# A nanobody against a bacterial Peptidase M15A C-terminal domain-containing protein

Target sequence: MSNMYLSPHFRLSEFTRSATAERLQINNQPDAAHLQNLMQLAQSLEEVRALFNVPLLVSSGYRSAALNQAVGGVATSDHAQGLAADFTVQGQSVQEVCQAIERSGIRFDQLIFEQGVTDWVHLGIGSRMRQQVLSWRRGVGYVPGIRKIETGGV

Starting nanobody (VHH) sequence: QVQLQESGGGLVQPGGSLRLSCAASGLTVTPRYMSWYRQAPGKERELVATTFRSSDFTQYADSVKGRFTISRDNAKNTVSLQMNSLKPEDTAVYYCNLIGYKGGKIYNYWGQGTQVTVSS

Folding the sequences together gives this model.
């Protein structure tokens, strides 16, 4: 239950905090195996942070099985393993962040430009390490590459 | 065939000290994290201390801060845990752990564990 640093710029609490978990009284603390995944994820986020040299705001990281179900995540989500983070970068558009990560040579499994009520970056480091780059929008689904998905179109 | 061998466990009085050591042999991966975990009877395994790279970055569980010091020797692929001011609550099996990378893959190695008992 330590709020330790997992890396120079990322504390454990940045990956585990959740307003939904607090409202629903769900325990969202990782076990030892998931903590080890979060340590590795933090190193990947350090590489991203170094691209911009400004803070990342992590909005979702580790989701316990109960939390993952409560937020509608699929059972096999990398978030449920501590292998994915959703974040924004202070002062940067989400599309620009995704483009910079794509061009950077940073290793990942998935990079997704997520377009919801607000936008965010999803970075996953699942074991396949596919370098898969996608964009997503509710009501449309996934498309390859980093691009804005039009609203209201057919 | 990577093997982690812990040593230095044993019985010690409260307030005493022990130094745990873990040597990695057969290592074919680049070590990223070297850590100590512990598991007391009836409890979940917990992280005690971790270090990244040449001990430039270290973190400790709150319960051991100021009493335990982790150190790492990359030339010898060893990690040590100096345990001072030991308390009965530190009684546990202590496990060495190494997370490394080779060919873009993550490898996770565990030692067999060494018993530490703090008892008057």
């Amino acid at each position: 239950m330590s709020n330790m640093y997992l890396s120079p710029h990322f504390r454990l609490s940045e990956f585990t905090r959740s307003a939904t978990a607090e409202r629903l009284q769900i325990n969202n603390q990782p076990d030892a195996a998931h903590l080890q995944n979060l340590m590795q994820l933090a190193q990947s986020l350090e590489e991203v942070r170094a691209l911009f040299n400004v803070p990342l705001l992590v909005s979702s990281g580790y989701r316990s099985a109960a939390l993952n179900q409560a937020v509608g995540g699929v059972a096999t989500s990398d978030h449920a393993q501590g292998l994915a983070a959703d974040f924004t970068v202070q002062g940067q558009s989400v599309q620009e962040v995704c483009q910079a990560i794509e061009r950077s040579g940073i290793r990942f499994d998935q990079l997704i430009f997520e377009q919801g009520v607000t936008d965010w970056v999803h970075l996953g480091i699942g074991s396949r390490m596919r370098q898969q780059v996608l964009s997503w929008r509710r009501g449309v689904g996934y498309v390859p590459g980093i691009r804005k998905i039009e609203t209201g179109g057919v | 065939q990577v093997q982690l061998q812990e040593s230095g466990g044993g019985l010690v009085q409260p307030g005493g000290s022990l130094r745990l050591s873990c040597a990695a042999s057969g290592l074919t991966v680049t070590p990223r994290y070297m850590s100590w975990y512990r598991q007391a009877p009836g409890k979940e395994r917990e992280l005690v201390a971790t270090t990244f790279r040449s001990s430039d970055f270290t973190q400790y569980a709150d319960s051991v801060k100021g009493r335990f010091t982790i150190s790492r020797d990359n030339a010898k692929n060893t990690v040590s845990l100096q345990m001072n001011s030991l308390k009965p609550e530190d009684t546990a099996v202590y496990y060495c752990n190494l997370i490394g990378y080779k060919g873009g893959k993550i490898y996770n190695y565990w030692g067999q564990g060494t018993q530490v008992t703090v008892s008057s």

The site on the target centred on a helical stretch (Ala32, Leu35, Gln36, Asn37, Met39, Gln40 and Gln43) and the N-terminal loop from Ser2 to Pro8, and also took in Asp31, Arg107, Ser127 and Met129. In the starting design, the nanobody's CDR3 faced the helix, CDR2 lay largely along the loop, and CDR1 reached both, with further contacts from the framework. Residues are numbered sequentially along each chain, not by an antibody scheme.

All structures and outcomes here were predicted by computation, and none came from an experiment. Each trial altered the nanobody and was compared with the working design, the highest-ranked sequence up to that point.

## CDR3, the helix and its surroundings

Trial 1 combined Tyr101 to Phe with Ile106 to Gln. Tyr101 had only grazed the target's Gln40, while Ile106 had packed against it. The pair ranked higher and became the working design. Phe101 rested on the target's Gln40 and Gln43, Gln106 stayed against Gln40, and the nanobody's Arg32 gained a hydrogen bond to Gln43. A better-seated ring or a more polar neighbour for Gln40 could have helped, but this trial could not separate the two.

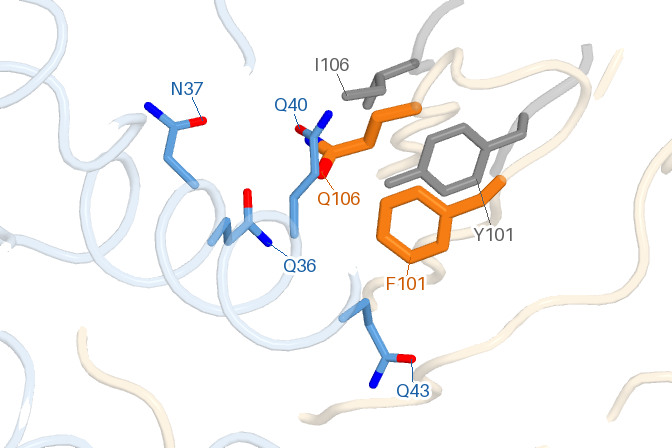
Tyr101 to Phe and Ile106 to Gln near the target's Gln36, Asn37, Gln40 and Gln43, with old side chains gray, new ones orange and target residues blue. Here and below, any dashes link polar atoms that lie close in one sampled model; the description keeps to bonds found in a majority of the models.

Trial 2 changed Gly104 to Leu, at a position that had lightly brushed the target's Arg107 and Met129. This was predicted to be strongly deleterious and was dropped. The variant could not be placed reliably on the target. Leucine may have been too bulky, or CDR3 may have needed a backbone shape that glycine adopts more easily.

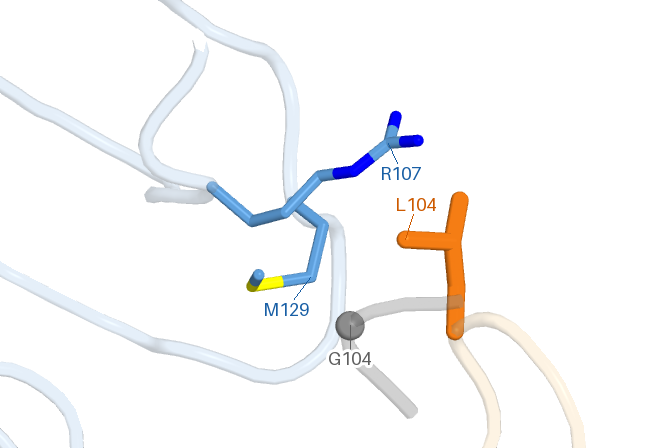
Gly104 to Leu, with the target's Arg107 and Met129.

Trial 3 tested Asn108 to Gln. The asparagine had formed a hydrogen bond with the target's Gln36. The variant ranked far lower, so Asn108 stayed. No dependable binding arrangement emerged. Since glutamine offers the same amide on a chain one carbon longer, reach probably mattered here.

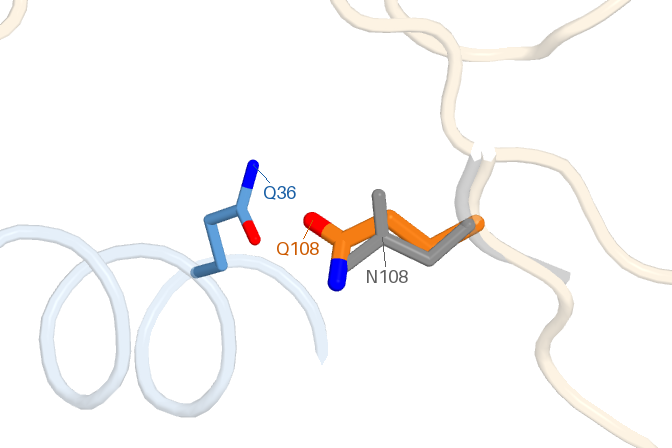
Asn108 to Gln, laid onto the earlier design's pose beside the target's Gln36.

## Around the target's Gln40 and Gln43

Trial 4 moved to CDR1 with Arg32 to Asn. The arginine had both packed against the target's Gln43 and hydrogen-bonded to it. The substitution was predicted to be strongly beneficial and entered the working design. Asn32 scarcely reached Gln43, but CDR3 engaged the target more fully: Phe101 packed on Met39, the Gly104 backbone hydrogen-bonded to Gln40, and Gln106 to Asn37. Removing the long, charged side chain may have let CDR3 settle against the helix, outweighing the lost bond.

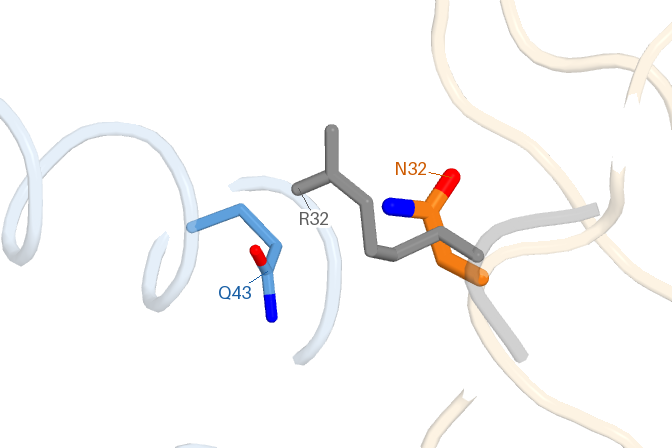
Arg32 to Asn, with the target's Gln43.

In trial 5, Phe101 to Tyr restored the original residue where the phenyl ring had been lying against the target's Met39, Gln40 and Gln43. It ranked much lower, and phenylalanine was retained. Tyr101 hydrogen-bonded to the Gln40 backbone and still packed on Gln40 and Gln43, but it left Met39, and the nanobody's Gln106 lost its bond to the target's Asn37. Accommodating a hydroxyl at the ring's tip probably disturbed the loop's fit. This suggested that Phe101 had contributed in trial 1, although the surrounding sequence had since changed.

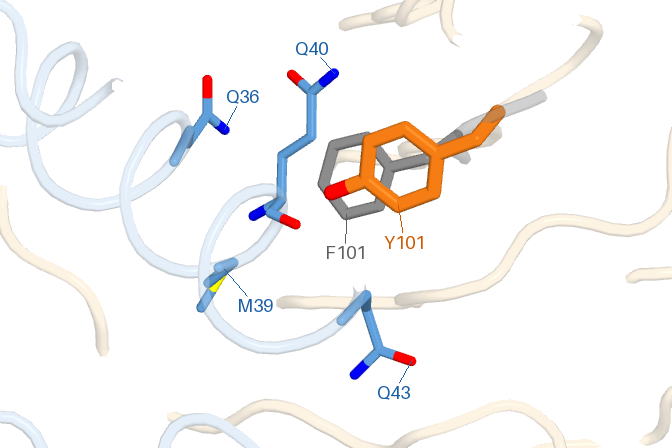
Phe101 to Tyr, with the target's Gln36, Met39, Gln40 and Gln43.

## Between the target's Gln36 and Leu6

Trial 6 made the substitution Ile99 to Phe at a CDR3 position that had leaned on the target's Gln36. It ranked higher and was carried forward. Phe99 had the same partner, and its flat ring may have covered the glutamine better. Other contacts were rearranged. The nanobody's Phe52 traded the target's Leu6 and Ser7 for Gln43, and its Phe57 picked up Leu6. In the framework, the Asp62 backbone bonded to the target's Ser2, while Tyr37 came off Gln36.

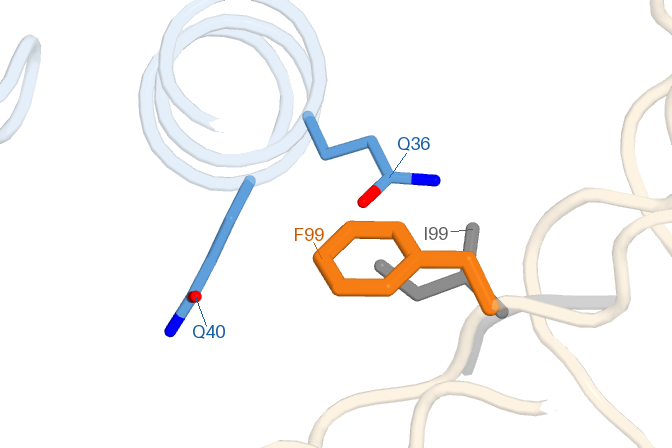
Ile99 to Phe, with the target's Gln36 and Gln40.

Trial 7 tried Tyr33 to Gln in CDR1. The tyrosine had bridged the target's loop and helix, hydrogen-bonding to the Leu6 backbone and to Gln43 while packing on Met39 and Gln43. The prediction was strongly deleterious, and the substitution was discarded. The model found no convincing placement for this variant. Glutamine can form hydrogen bonds, but presumably lacked the ring's reach and packing surface.

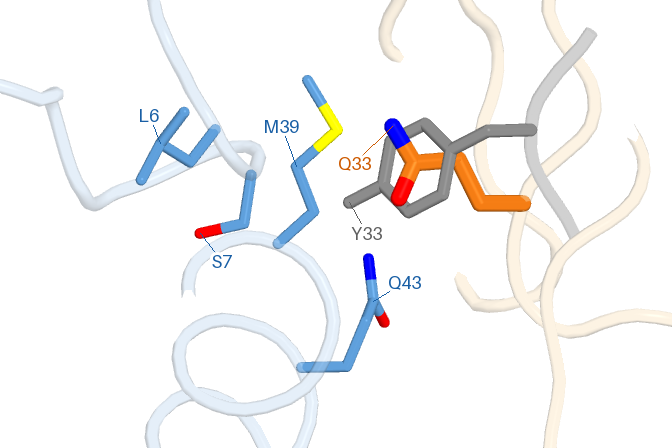
Tyr33 to Gln, with the target's Leu6, Ser7, Met39 and Gln43.

In trial 8, Phe99 to Tyr added a hydroxyl to the ring resting on the target's Gln36. The effect was predicted to be neutral, so Phe99 remained. Tyr99 kept the packing and added a hydrogen bond to the Gln36 backbone. That bond may merely have repaid the cost of taking the hydroxyl out of water.

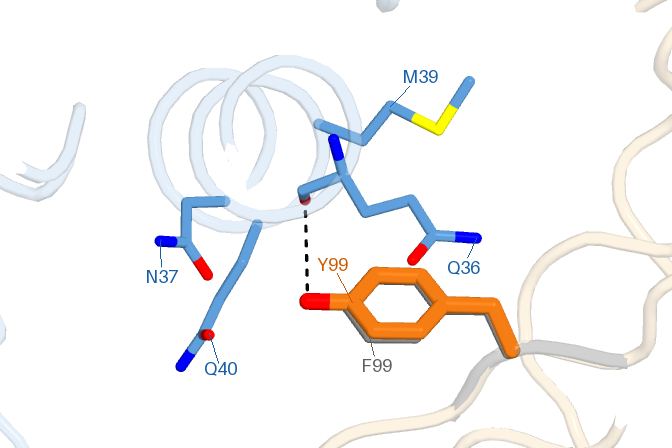
Phe99 to Tyr, with the target's Gln36, Asn37, Met39 and Gln40.

Trial 9 repeated Asn108 to Gln, now with Asn32 and Phe99 in the nanobody. Asn108 had still been hydrogen-bonded to the target's Gln36. Once again the variant ranked far lower and was set aside. This time Gln108 made the bond, but the nanobody shifted. Its Tyr33 and Phe99 gained contacts with the target's Met39, and its Phe52 with Ser7. Meanwhile, framework Tyr37 lost the target's Ala32, and Leu47 lost Met4 and Leu35. The longer side chain seemed to preserve its bond at the expense of hydrophobic framework packing.

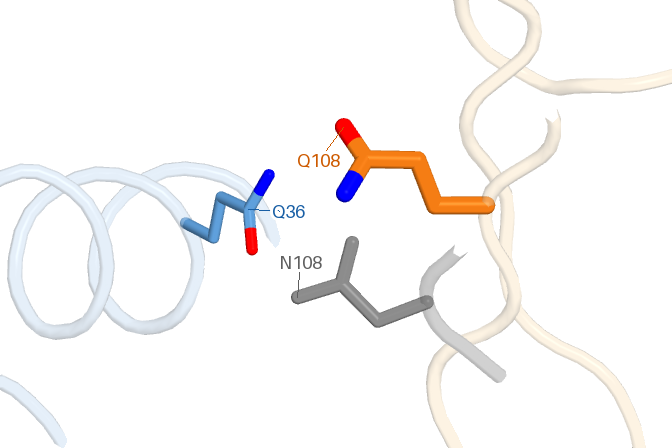
Asn108 to Gln, with the target's Gln36.

Trial 10, Tyr33 to Phe, removed the hydroxyl from the residue that had bonded to the target's Leu6 backbone and Gln43 and packed on Met39. This was predicted to be highly deleterious, and tyrosine was kept. Phe33 packed on the target's Met39, Gln40 and Gln43, but both hydrogen bonds were gone. Some contacts appeared elsewhere, while the nanobody's Asp62 backbone and Gln106 lost bonds to the target's Ser2 and Gln40, respectively. The ring alone was apparently not enough to hold the bridge.

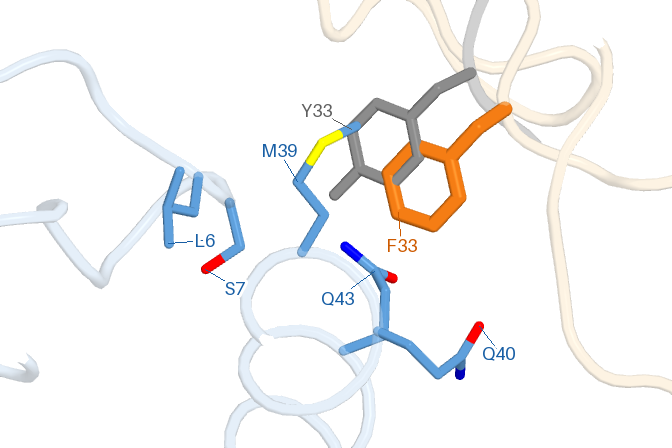
Tyr33 to Phe, with the target's Leu6, Ser7, Met39, Gln40 and Gln43.

Trial 11 examined Phe101 to Thr. By this stage the ring had been touching the target's Gln40 and Gln43. The variant ranked about level, leaving the working design unchanged. Thr101 packed only on Gln40. The nanobody's Tyr33 and Phe99 gained contacts with the target's Met39, and its Phe52 exchanged Gln43 for Pro8, which may have compensated. Position 101 thus did not appear to need a ring, and tyrosine's earlier penalty more likely reflected its length and hydroxyl placement than polarity alone.

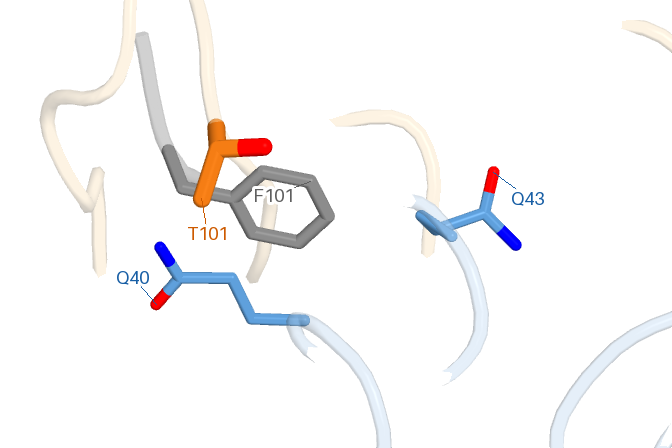
Phe101 to Thr, with the target's Gln40 and Gln43.

Trial 12 introduced Tyr33 to Asp at the position linking the target's Leu6 backbone with Met39 and Gln43. It ranked far below the working design and was not adopted. Its position on the target could not be modelled with confidence. Aspartate was probably too short to span the gap, and it would have placed a charge beside the hydrophobic Met39.

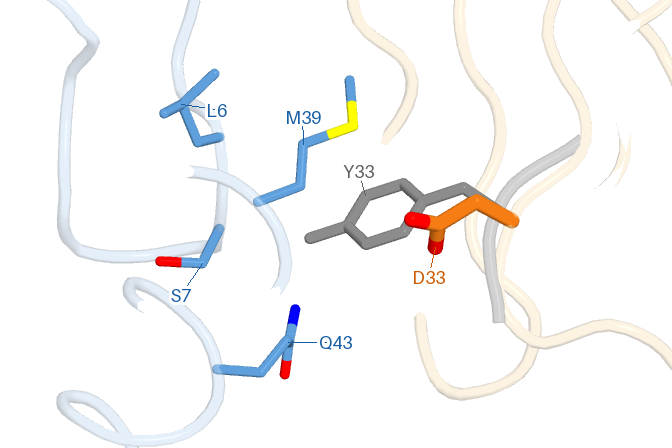
Tyr33 to Asp, laid onto the earlier design's pose near the target's Leu6, Ser7, Met39 and Gln43.

## CDR2 and its neighbours on the target

Trial 13 paired Phe57 to Tyr in CDR2 with Asn108 to Phe in CDR3. Phe57 had lain along the target's Tyr5, Leu6, Ser7 and Pro8, and Asn108 had bonded to Gln36. Together they were predicted to be strongly deleterious, and neither was kept. No trustworthy complex was obtained. The earlier sensitivity of position 108 made Phe108 a plausible cause, but Tyr57 was never tested alone.

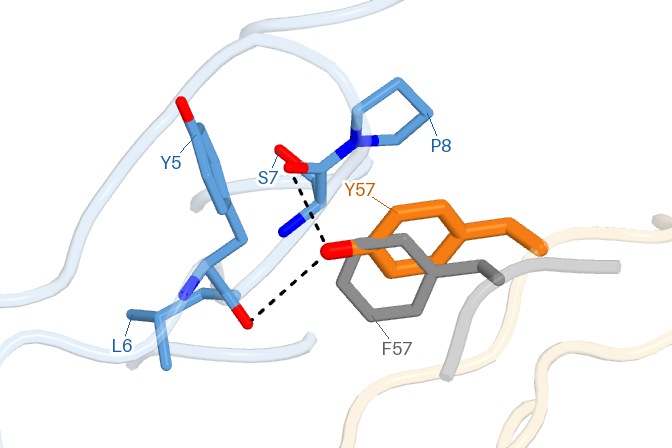
Phe57 to Tyr, with the target's Tyr5, Leu6, Ser7 and Pro8.

Trial 14 changed Phe52 to Tyr, where the ring had packed against the target's Gln43. The ranking was essentially unchanged, and Phe52 stayed. Tyr52 made the same contact, and its hydroxyl found no partner on the target, perhaps remaining in solvent.

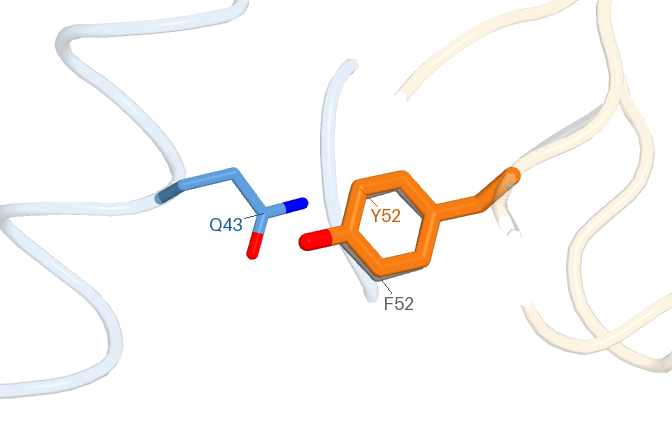
Phe52 to Tyr, with the target's Gln43.

Trial 15 tested Gln59 to Leu. The glutamine had packed on the target's Met4 and Tyr5 and hydrogen-bonded to the Tyr5 backbone. The leucine variant ranked much lower and was dropped. Leu59 touched only Met4, and the nanobody's Asp62 lost its backbone bond to the target's Ser2. The amide had probably helped pin the target's loop in a way that a nonpolar side chain could not.

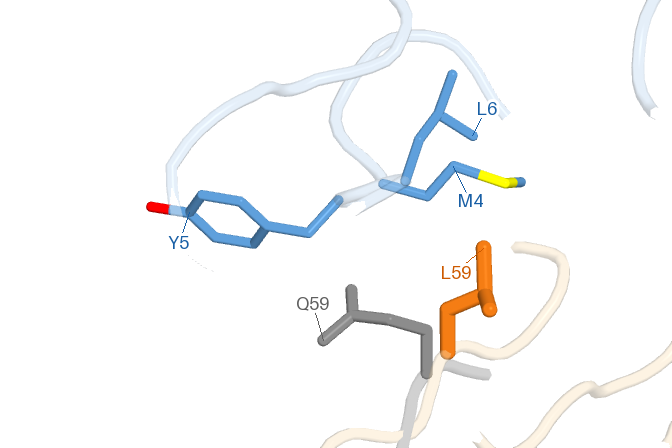
Gln59 to Leu, with the target's Met4, Tyr5 and Leu6.

## The whole interface

The best design was the one reached in trial 6, carrying Arg32 to Asn, Ile99 to Phe, Tyr101 to Phe and Ile106 to Gln. It ranked far higher than the start, and its interface was predicted with confidence.

Final nanobody sequence: QVQLQESGGGLVQPGGSLRLSCAASGLTVTPNYMSWYRQAPGKERELVATTFRSSDFTQYADSVKGRFTISRDNAKNTVSLQMNSLKPEDTAVYYCNLFGFKGGKQYNYWGQGTQVTVSS

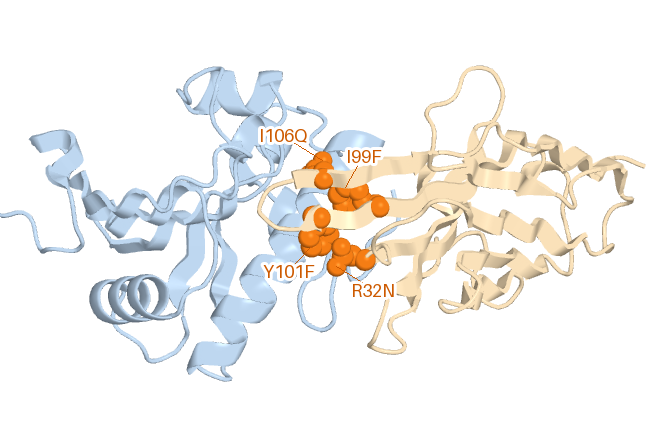
The final complex, with the target pale blue, the nanobody pale orange and side chains that differ from the start shown as orange spheres.

The predictions favored a binder that held the target's helix and N-terminal loop together through precisely placed polar groups. On the nanobody, these were Tyr33, with both ring and hydroxyl, between the target's Leu6, Met39 and Gln43; the short amide of Asn108 at Gln36; and the amide of Gln59 at the Tyr5 backbone. The nanobody's Asn97 and Gln106 added hydrogen bonds along the helix, while Tyr37, Leu47 and Phe57 supplied packing, though none of these was tested alone.

Either Phe or Tyr suited nanobody positions 52 and 99, and Phe or Thr suited 101. The predictions argued against Arg in place of Asn at 32, Tyr at 101, Leu at 59 or 104, a longer amide at 108, and every replacement tried for Tyr33. An extra hydrogen bond was not in itself a predicted gain, and what seemed to matter more was whether the rest of the interface stayed well seated.